Student: The target is a dihydroneopterin aldolase/epimerase domain-containing protein from Alphaproteobacteria: MKSTIELCNLELDLDVGTYANGDVVPDRHVLDLTLSIDPSLVLIAEDEMERVFDYDPLIERITALAEERHYETQERFLTLILDVCADYAEIKQIALFLRKGPVSNSSGTLGIRLALNEDDLARHRARSYK

The starting binder is an antibody Fv: VH: EVQLVQSGAEVKKPGASVKVSCEASGYIFRHYDINWVRQATGQGPEWMGWMYLSDGDTGYAQKFQGRVTLTGDTSISTAYMELSSLRSEDTAVYYCARLIVYYKYGRLTYSMLWGRGTLVTVSS VL: DIVMTQSPSILSASVGDRVTITCRASQTVKNRVAWYQQKPAEAPKLLIYKASNLQSGVPSRFSGSGSGTEFTLTISSLQPDDFGIYYCQQRYRSEWNFGQGTKVEIK

Computed backbone of the complex, before any changes:
């Protein structure tokens, strides 16, 4: 049995990259986040908020990270999002998709997709503490 | 509840260094930028830099580049600002601060959390 | 660094007056401007974020506008508690550059 939390089409006020005059500057950054969680956090016996995964702090932190500083790369921002997600023991697998638009040639979208299975995430957690 | 607790006032001589601490409580500290701002009497605030405690990443204002060092210790939820080669012009109150983002009625809301400030006096 | 220039430096006004403070950035900062009020011996208090969004708990007589390089803070009807120093701040490009301040004082 599989269960996920899916945050789809989160628009972020993200400051990424350095652009010269005349460059096409993306004005839209969008994040999809898929979190694999234990089915017991979905199939709950009583209607209580303490029985489910509280994703509000996660969204708050992601939004703050996007707005606190400039990033030269989308990859750096995704790395920080992964670090935040990794602090939640309830999360077993993570898929991230961050994209920007428009890009050169007028309208296109350029994005980065990262997926960590349970073993990948366990290895990441082991390395995050220093 | 949620607060930034700074170290006490310091008196230093020109040419010395000072290290101000900022201890966070009531939230997961490692996943937020901490910013440092100073303000001399009768002057506007001056931003010094930011640090991301989780990996030690930093950014410094050009005015302080080479004299300021931001560090932290996640095990005690504490950020540090060290300013070297002190001059009388460095006499100021030094603040740590962070952006707060939270939901209220399904809407993202913004605020600022400031430490109480640390007076650093540089006298010859 | 981005320079934020406020005007006026001093603004004399009476209770009930409409006051406007402007802040100009040396280059575009999009909408990443905040406004602060500071009382003596206190840390700055956030009033407005992202140019026009009123911080929770701040009276509705405060408003902000602008984008790019020109920003304004408006107090529609000045109250006794509103005398103090006001600062704009930009947060574009990971920088927190402040304006030099505007003192709002009793006429």

Where do they meet?

Tutor: Every structure and binding effect here is computed rather than measured. H: and L: mark the binder's heavy and light chains, unprefixed residues are the target's, and numbering is sequential along each chain.

The heavy chain covers a helix running through Glu60, Thr63, Ala64, Glu67 and Glu68, and also reaches Arg69, Arg76 and Asp87. The light chain mainly meets loops bearing Asp13, Asp15 and His70. Each step starts from the best design so far and is compared with it.

Student: L:Trp96, in CDR-L3, has no steady target contact. Is binding preserved, improved, or reduced following L:Trp96Tyr?

Tutor: Preserved, the predictions say, and the mutation is not kept. Tyrosine rests against Arg69 and hydrogen-bonds to the His70 backbone. Losses elsewhere, including the salt bridge from H:Asp57 to Arg69, may cancel that gain.

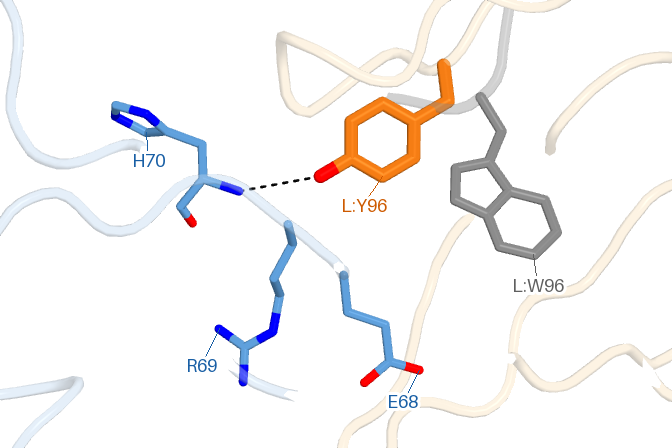
L:Trp96Tyr beside Glu68, Arg69 and His70, with the old side chain gray, the new one orange and target residues blue. Only one of the repeated predictions is pictured each time, with dashes for its possible hydrogen bonds; some don't hold up in repeat predictions, and the text doesn't count them.

Student: H:Tyr52, in CDR-H2, lies against Leu65, Arg69 and Leu80. Should I expect H:Tyr52Val to boost binding?

Tutor: No, expect no real change, so tyrosine stays. Valine reaches only Arg69, which suggests that the ring's contacts with the leucines are dispensable in this design.

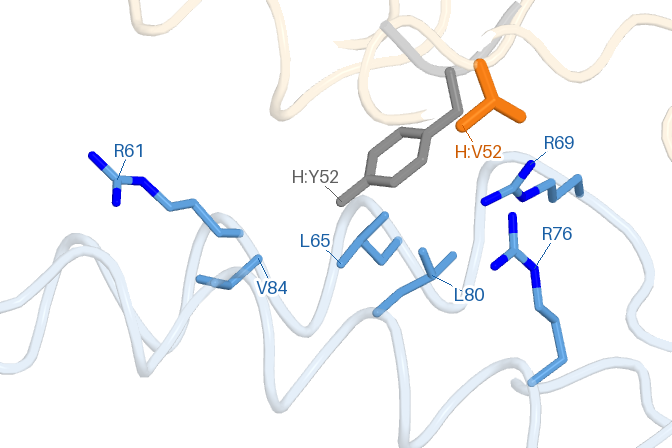
H:Tyr52Val with target residues including Leu65, Arg69 and Leu80.

Student: L:Arg32, in CDR-L1, forms a salt bridge with Asp13 and hydrogen-bonds to its backbone. Would you expect L:Arg32Gln to destabilise the complex?

Tutor: Yes, the complex is likely destabilised, and arginine stays. Glutamine finds no lasting partner, and L:Tyr92 loses touch with Asp15. This acidic loop seems to need arginine's reach and positive charge.

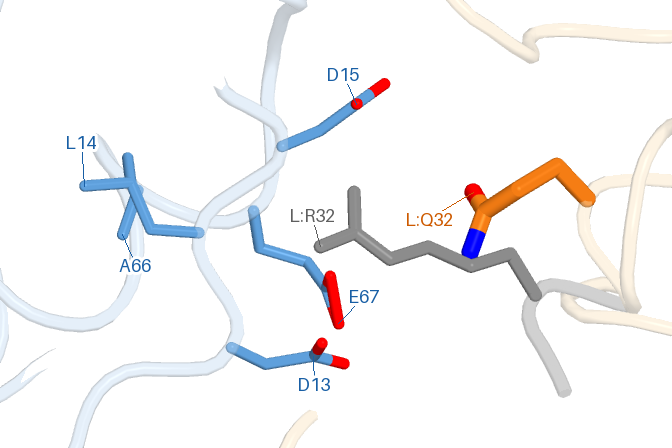
L:Arg32Gln with target residues including Asp13, Asp15 and Glu67.

Student: H:Asp33, in CDR-H1, pairs with Arg69 and makes a backbone hydrogen bond to Glu68, close to that residue's negative charge. Does H:Asp33Ser leave binding intact?

Tutor: Yes, and predicted binding improves, making this the best design so far. Serine gives up the salt bridge but hydrogen-bonds to Glu68. Relieving the repulsion between neighbouring acids probably outweighs the loss.

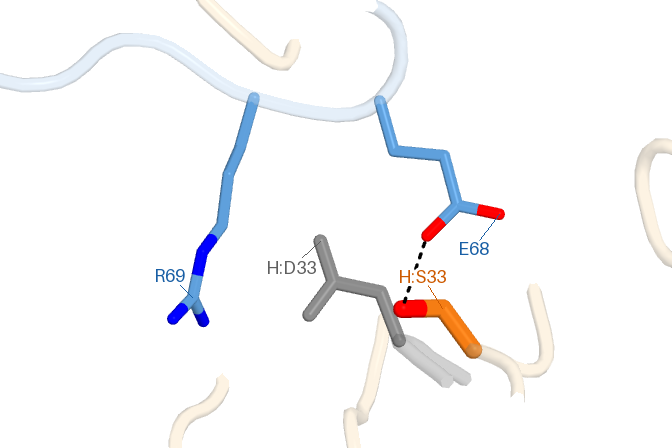
H:Asp33Ser beside Glu68 and Arg69.

Student: H:Tyr110, in CDR-H3, touches Thr63 and hydrogen-bonds to Glu67. L:Lys50, in CDR-L2, forms salt bridges with Asp13 and Glu67. Is the binder worse after H:Tyr110Thr and L:Lys50Arg?

Tutor: Yes, it is predicted to bind worse, so both are dropped. Threonine keeps the hydrogen bond and arginine the salt bridges. The lost ring packing or the bulkier cation could be responsible, but this step cannot separate them.

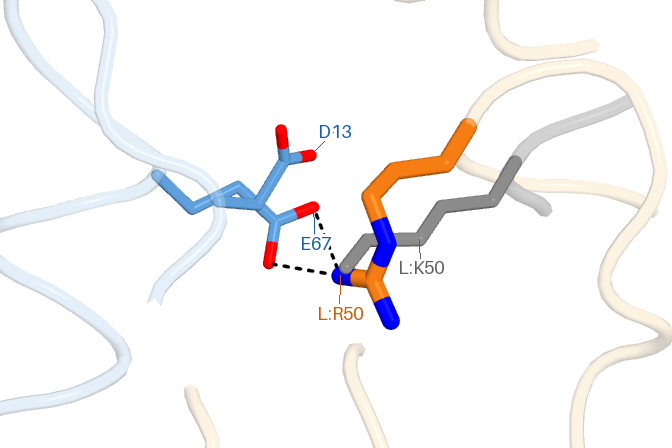
L:Lys50Arg beside Asp13 and Glu67.

Student: L:Arg93, in CDR-L3, forms a salt bridge with Asp15 and hydrogen-bonds to His70 and the Gly17 backbone. Verdict on L:Arg93Gly?

Tutor: Detrimental in the predictions, so arginine remains. Glycine only grazes His70, and neighbouring L:Ser94 lets go of Arg69 and His70. The long, charged side chain appears to anchor CDR-L3 across both target loops.

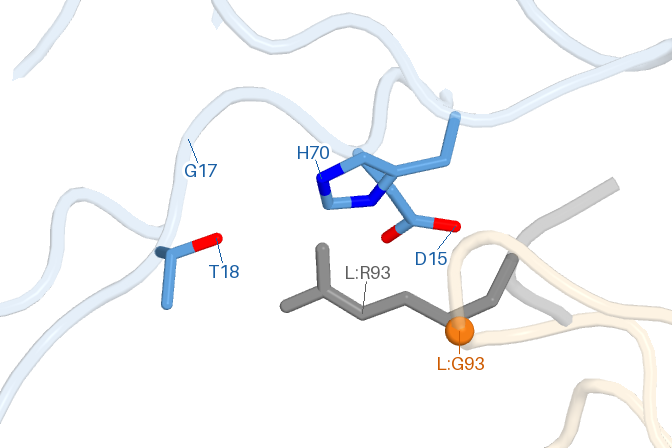
L:Arg93Gly beside Asp15, Gly17, Thr18 and His70.

Student: H:Leu99, in CDR-H3, now only brushes Glu68. Is binding preserved, improved, or reduced following H:Leu99Val?

Tutor: Predicted binding is reduced, and leucine stays. Valine makes no stable target contact, and H:Tyr110 loses its packing against Thr63. Direct contacts explain little here; leucine may help shape the loop.

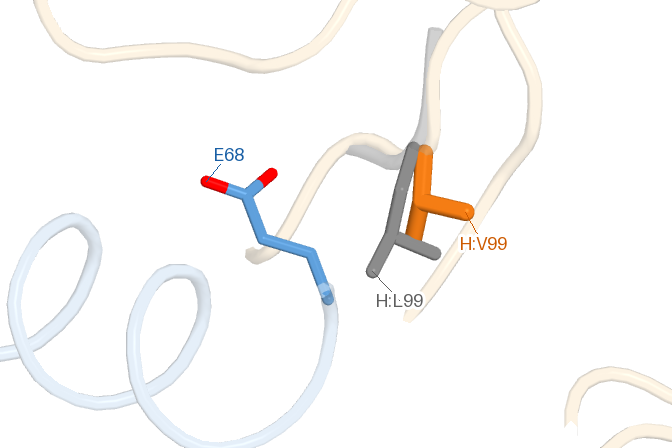
H:Leu99Val beside Glu68.

Student: H:Tyr32, in CDR-H1, contacts Arg61 and Ala64. H:Tyr103, in CDR-H3, lies across Asp56, Ile59 and Glu60. Should I expect H:Tyr32Ser with H:Tyr103Phe to boost binding?

Tutor: No, expect much the same binding, and neither is kept. Serine hydrogen-bonds to Arg61. Phenylalanine retains the packing and the backbone hydrogen bond to Glu60, suggesting that the H:Tyr103 hydroxyl adds little.

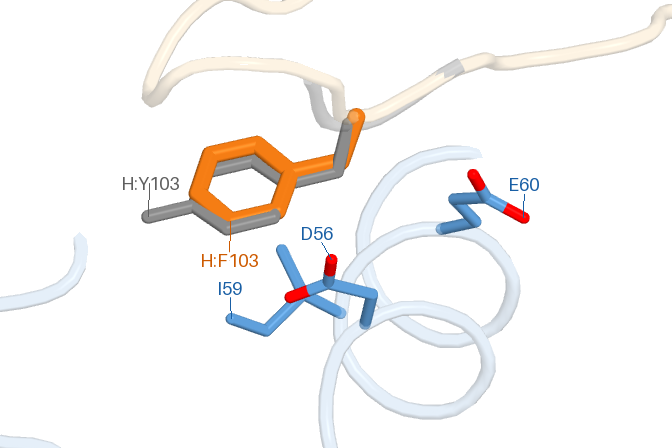
H:Tyr103Phe beside Asp56, Ile59 and Glu60.

Student: H:Tyr110 rests on Thr63 and Glu67, hydrogen-bonding to the latter. Would you expect H:Tyr110Arg to destabilise the complex?

Tutor: No, stability likely stays the same, and tyrosine remains. Arginine forms a salt bridge with Glu67, which plausibly makes up for the missing ring.

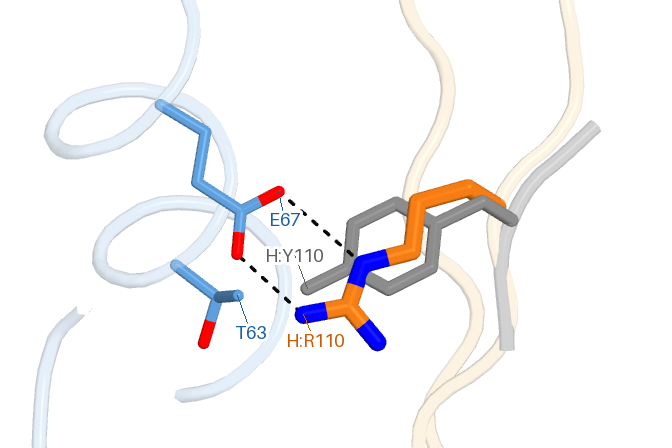
H:Tyr110Arg beside Thr63 and Glu67.

Student: H:Asp57, in CDR-H2, forms a salt bridge with Arg69. L:Ser94, in CDR-L3, touches Arg69 and hydrogen-bonds to the His70 backbone. Do H:Asp57Glu and L:Ser94Gly leave binding intact?

Tutor: Yes, and they are predicted to improve it, so both join the best design so far. Glutamate pairs with Arg76 as well as Arg69, while glycine only skims Asp15 and His70. The longer acid's reach is a plausible cause, but glycine's backbone freedom could also help, so neither gets sole credit.

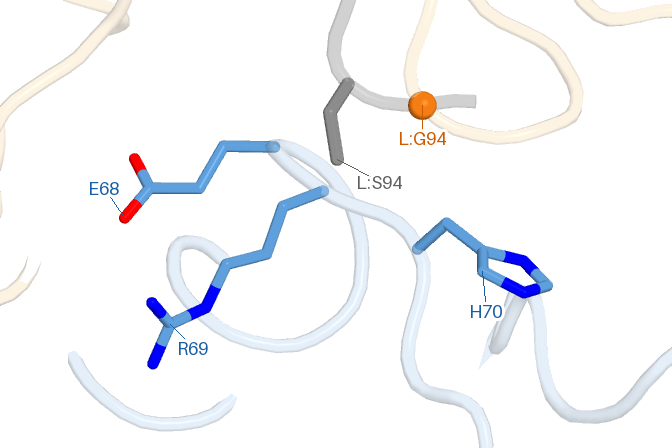
L:Ser94Gly beside Glu68, Arg69 and His70.

Student: H:Arg30, in CDR-H1, forms a salt bridge with Asp87 while sitting near the like-charged Arg61. H:Tyr52 now rests on Leu65. Is the binder worse after H:Arg30Gln and H:Tyr52Val?

Tutor: Yes, predicted binding is far worse, and both are discarded. Glutamine holds nothing steadily, and valine touches Arg69 instead of Leu65. Since H:Tyr52Val alone is neutral in the starting design, suspicion falls on the lost Asp87 bridge, though the surrounding residues now differ.

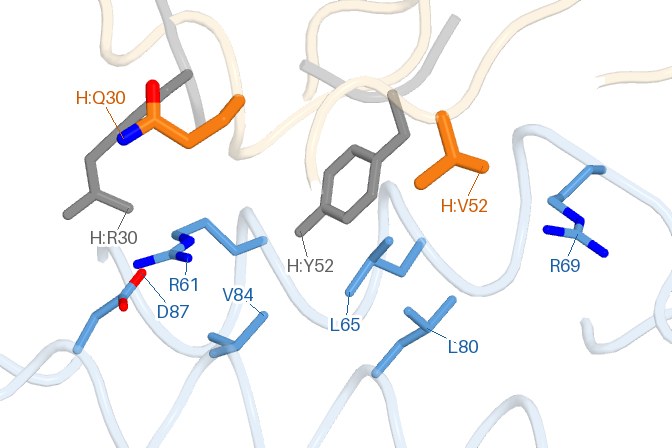
H:Arg30Gln and H:Tyr52Val with target residues including Arg61, Leu65, Arg69 and Asp87.

Student: H:Tyr102, in CDR-H3, hardly reaches Glu60, and L:Tyr92, in CDR-L3, leans on Asp15. Verdict on H:Tyr102Lys with L:Tyr92Leu?

Tutor: Neutral as modelled, so neither carries forward. Lysine stays at the fringe of Glu60, and leucine only brushes Asp15. Neither ring appears essential.

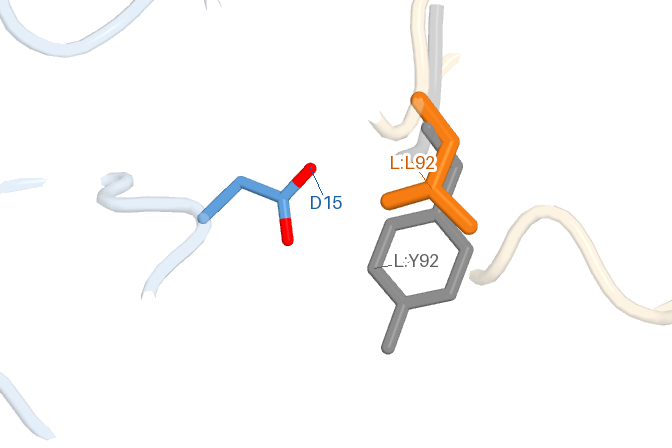
L:Tyr92Leu beside Asp15.

Student: H:Tyr32 still contacts Arg61 and Ala64, and H:Tyr110 contacts Thr63 and Glu67. Is binding preserved, improved, or reduced following H:Tyr32Phe and H:Tyr110Ser?

Tutor: Reduced, by prediction, so both tyrosines stay. Phenylalanine leaves Arg61 and Ala64 and only grazes Glu68. Serine keeps the Glu67 hydrogen bond without the packing. As with threonine, a small residue at H:110 may be insufficient, but both results involve a second mutation.

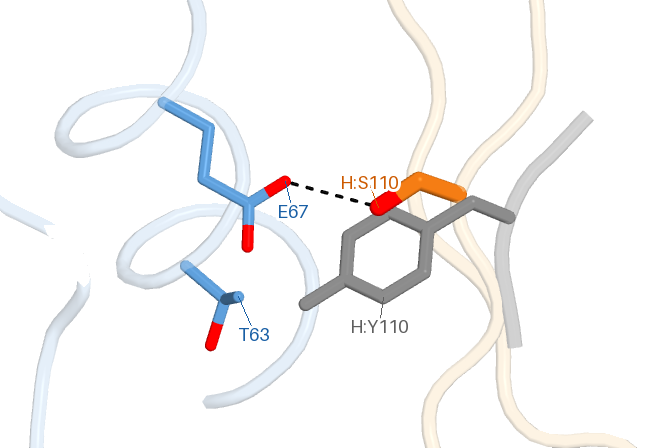
H:Tyr110Ser beside Thr63 and Glu67.

Student: In CDR-H3, H:Val101 sits against Glu60, Thr63 and Ala64, while H:Tyr103 covers Asp56, Ile59 and Glu60. Should I expect H:Val101Leu with H:Tyr103Arg to boost binding?

Tutor: No, expect a steep decline; neither is kept. Leucine loses Glu60, arginine trades the ring's packing for a salt bridge with Asp56, and H:Glu57 loses Arg76. Close fit along this helix seems to matter more than added charge pairing, though either mutation could be at fault.

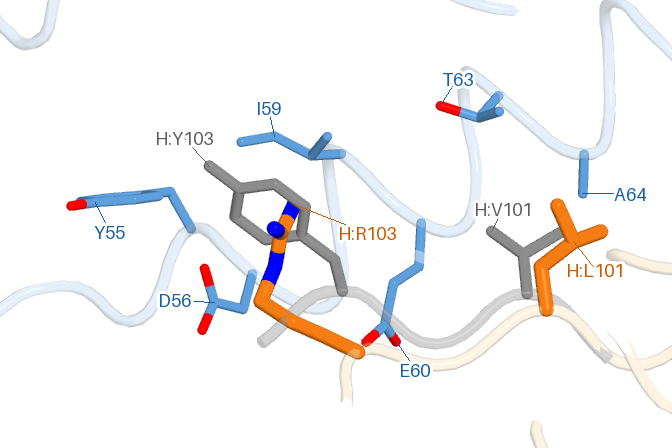
H:Val101Leu and H:Tyr103Arg with target residues including Asp56, Ile59, Glu60, Thr63 and Ala64.

Student: In CDR-H1, H:His31 touches and hydrogen-bonds to Arg61, and H:Ser33 hydrogen-bonds to Glu68. Would you expect H:His31Trp with H:Ser33Thr to destabilise the complex?

Tutor: No, stability is likely unchanged, and the pair is set aside. Tryptophan lies against Arg61 and Tyr88, while threonine keeps the Glu68 bond and adds packing there. These gains may be offset by losing the Arg61 hydrogen bond and the contact between H:Tyr32 and Ala64.

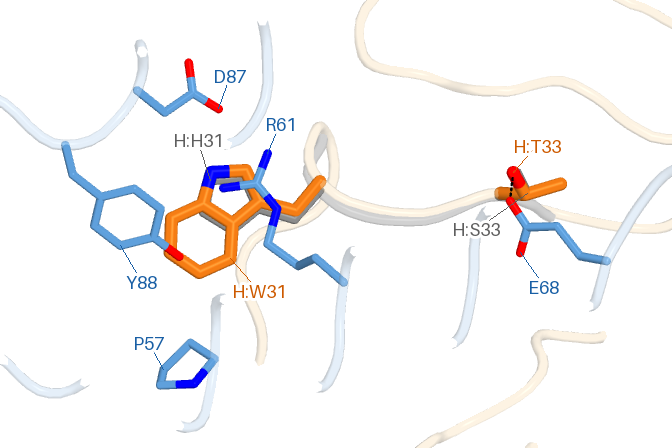
H:His31Trp and H:Ser33Thr with target residues including Arg61, Glu68 and Tyr88.

Student: H:Tyr102 has only a glancing contact with Glu60. Does H:Tyr102Lys alone leave binding intact?

Tutor: Yes, predicted binding is essentially untouched, and tyrosine stays. Lysine also just brushes Glu60, forming no salt bridge. An opposite charge probably offers little from so peripheral a position.

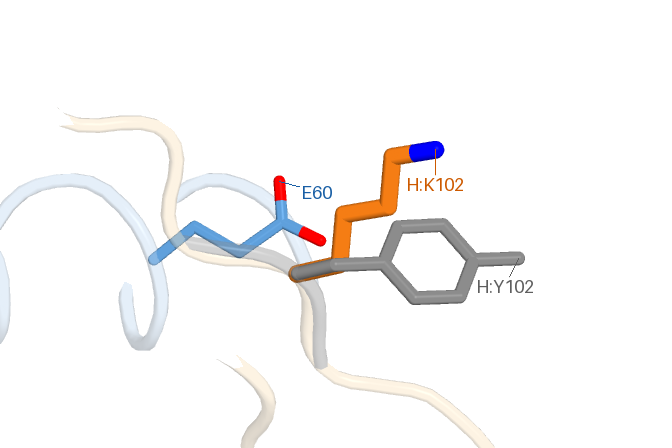
H:Tyr102Lys beside Glu60.

Student: H:Ser33 hydrogen-bonds to Glu68, and H:Tyr102 skims Glu60. Is the binder worse than the best design so far after H:Ser33Arg and H:Tyr102Asn?

Tutor: Yes, it is expected to bind far worse, so both are rejected. Asparagine remains peripheral. Arginine lies against Glu68 and hydrogen-bonds to its backbone without forming a salt bridge, while H:Trp50 loses Arg69 and H:Glu57 loses Arg76. Since H:102 tolerates lysine, crowding at H:33 is the likelier cause, although asparagine cannot be ruled out.

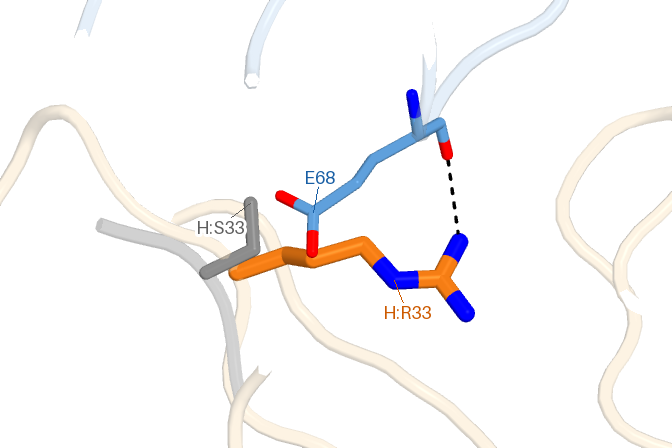
H:Ser33Arg beside Glu68.

Student: Which design is best overall?

Tutor: The one carrying H:Asp33Ser, H:Asp57Glu and L:Ser94Gly. It is predicted to bind far better than the start, with a confidently modelled interface: VH: EVQLVQSGAEVKKPGASVKVSCEASGYIFRHYSINWVRQATGQGPEWMGWMYLSDGETGYAQKFQGRVTLTGDTSISTAYMELSSLRSEDTAVYYCARLIVYYKYGRLTYSMLWGRGTLVTVSS VL: DIVMTQSPSILSASVGDRVTITCRASQTVKNRVAWYQQKPAEAPKLLIYKASNLQSGVPSRFSGSGSGTEFTLTISSLQPDDFGIYYCQQRYRGEWNFGQGTKVEIK

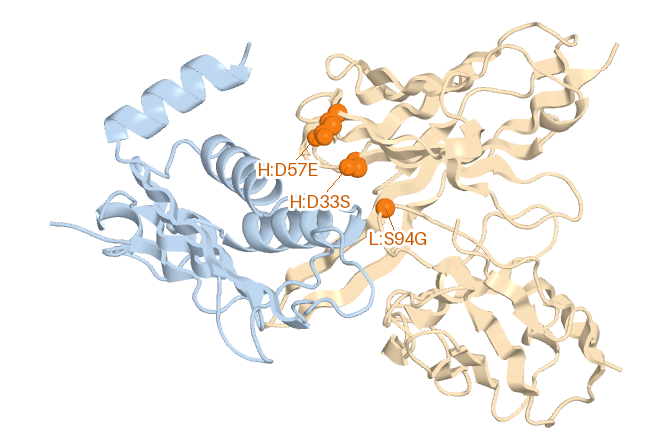
The final complex, with the target pale blue, the binder pale orange and the side chains that differ from the start as orange spheres.

Student: What does this target want from a binder?

Tutor: The predictions favor long, positive side chains that directly engage its acids: L:Arg32 at Asp13, L:Arg93 at Asp15 and probably H:Arg30 at Asp87. Beside Glu68, they favor a small, uncharged hydrogen-bonding residue at H:33. Glutamate at H:57, spanning Arg69 and Arg76, is favored in combination with glycine at L:94.

Along the helix, they support keeping H:Leu99 and, less certainly, a compact H:Val101 and an aromatic ring at H:103. Either tyrosine or arginine serves at H:110, facing Glu67, while H:102 and L:96 show some latitude.

They argue against removing the anchoring arginines, shortening H:Leu99 or placing aspartate at H:33. Paired mutations also caution against bulk at H:33, small residues at H:110 and trading snug helix packing for an extra salt bridge.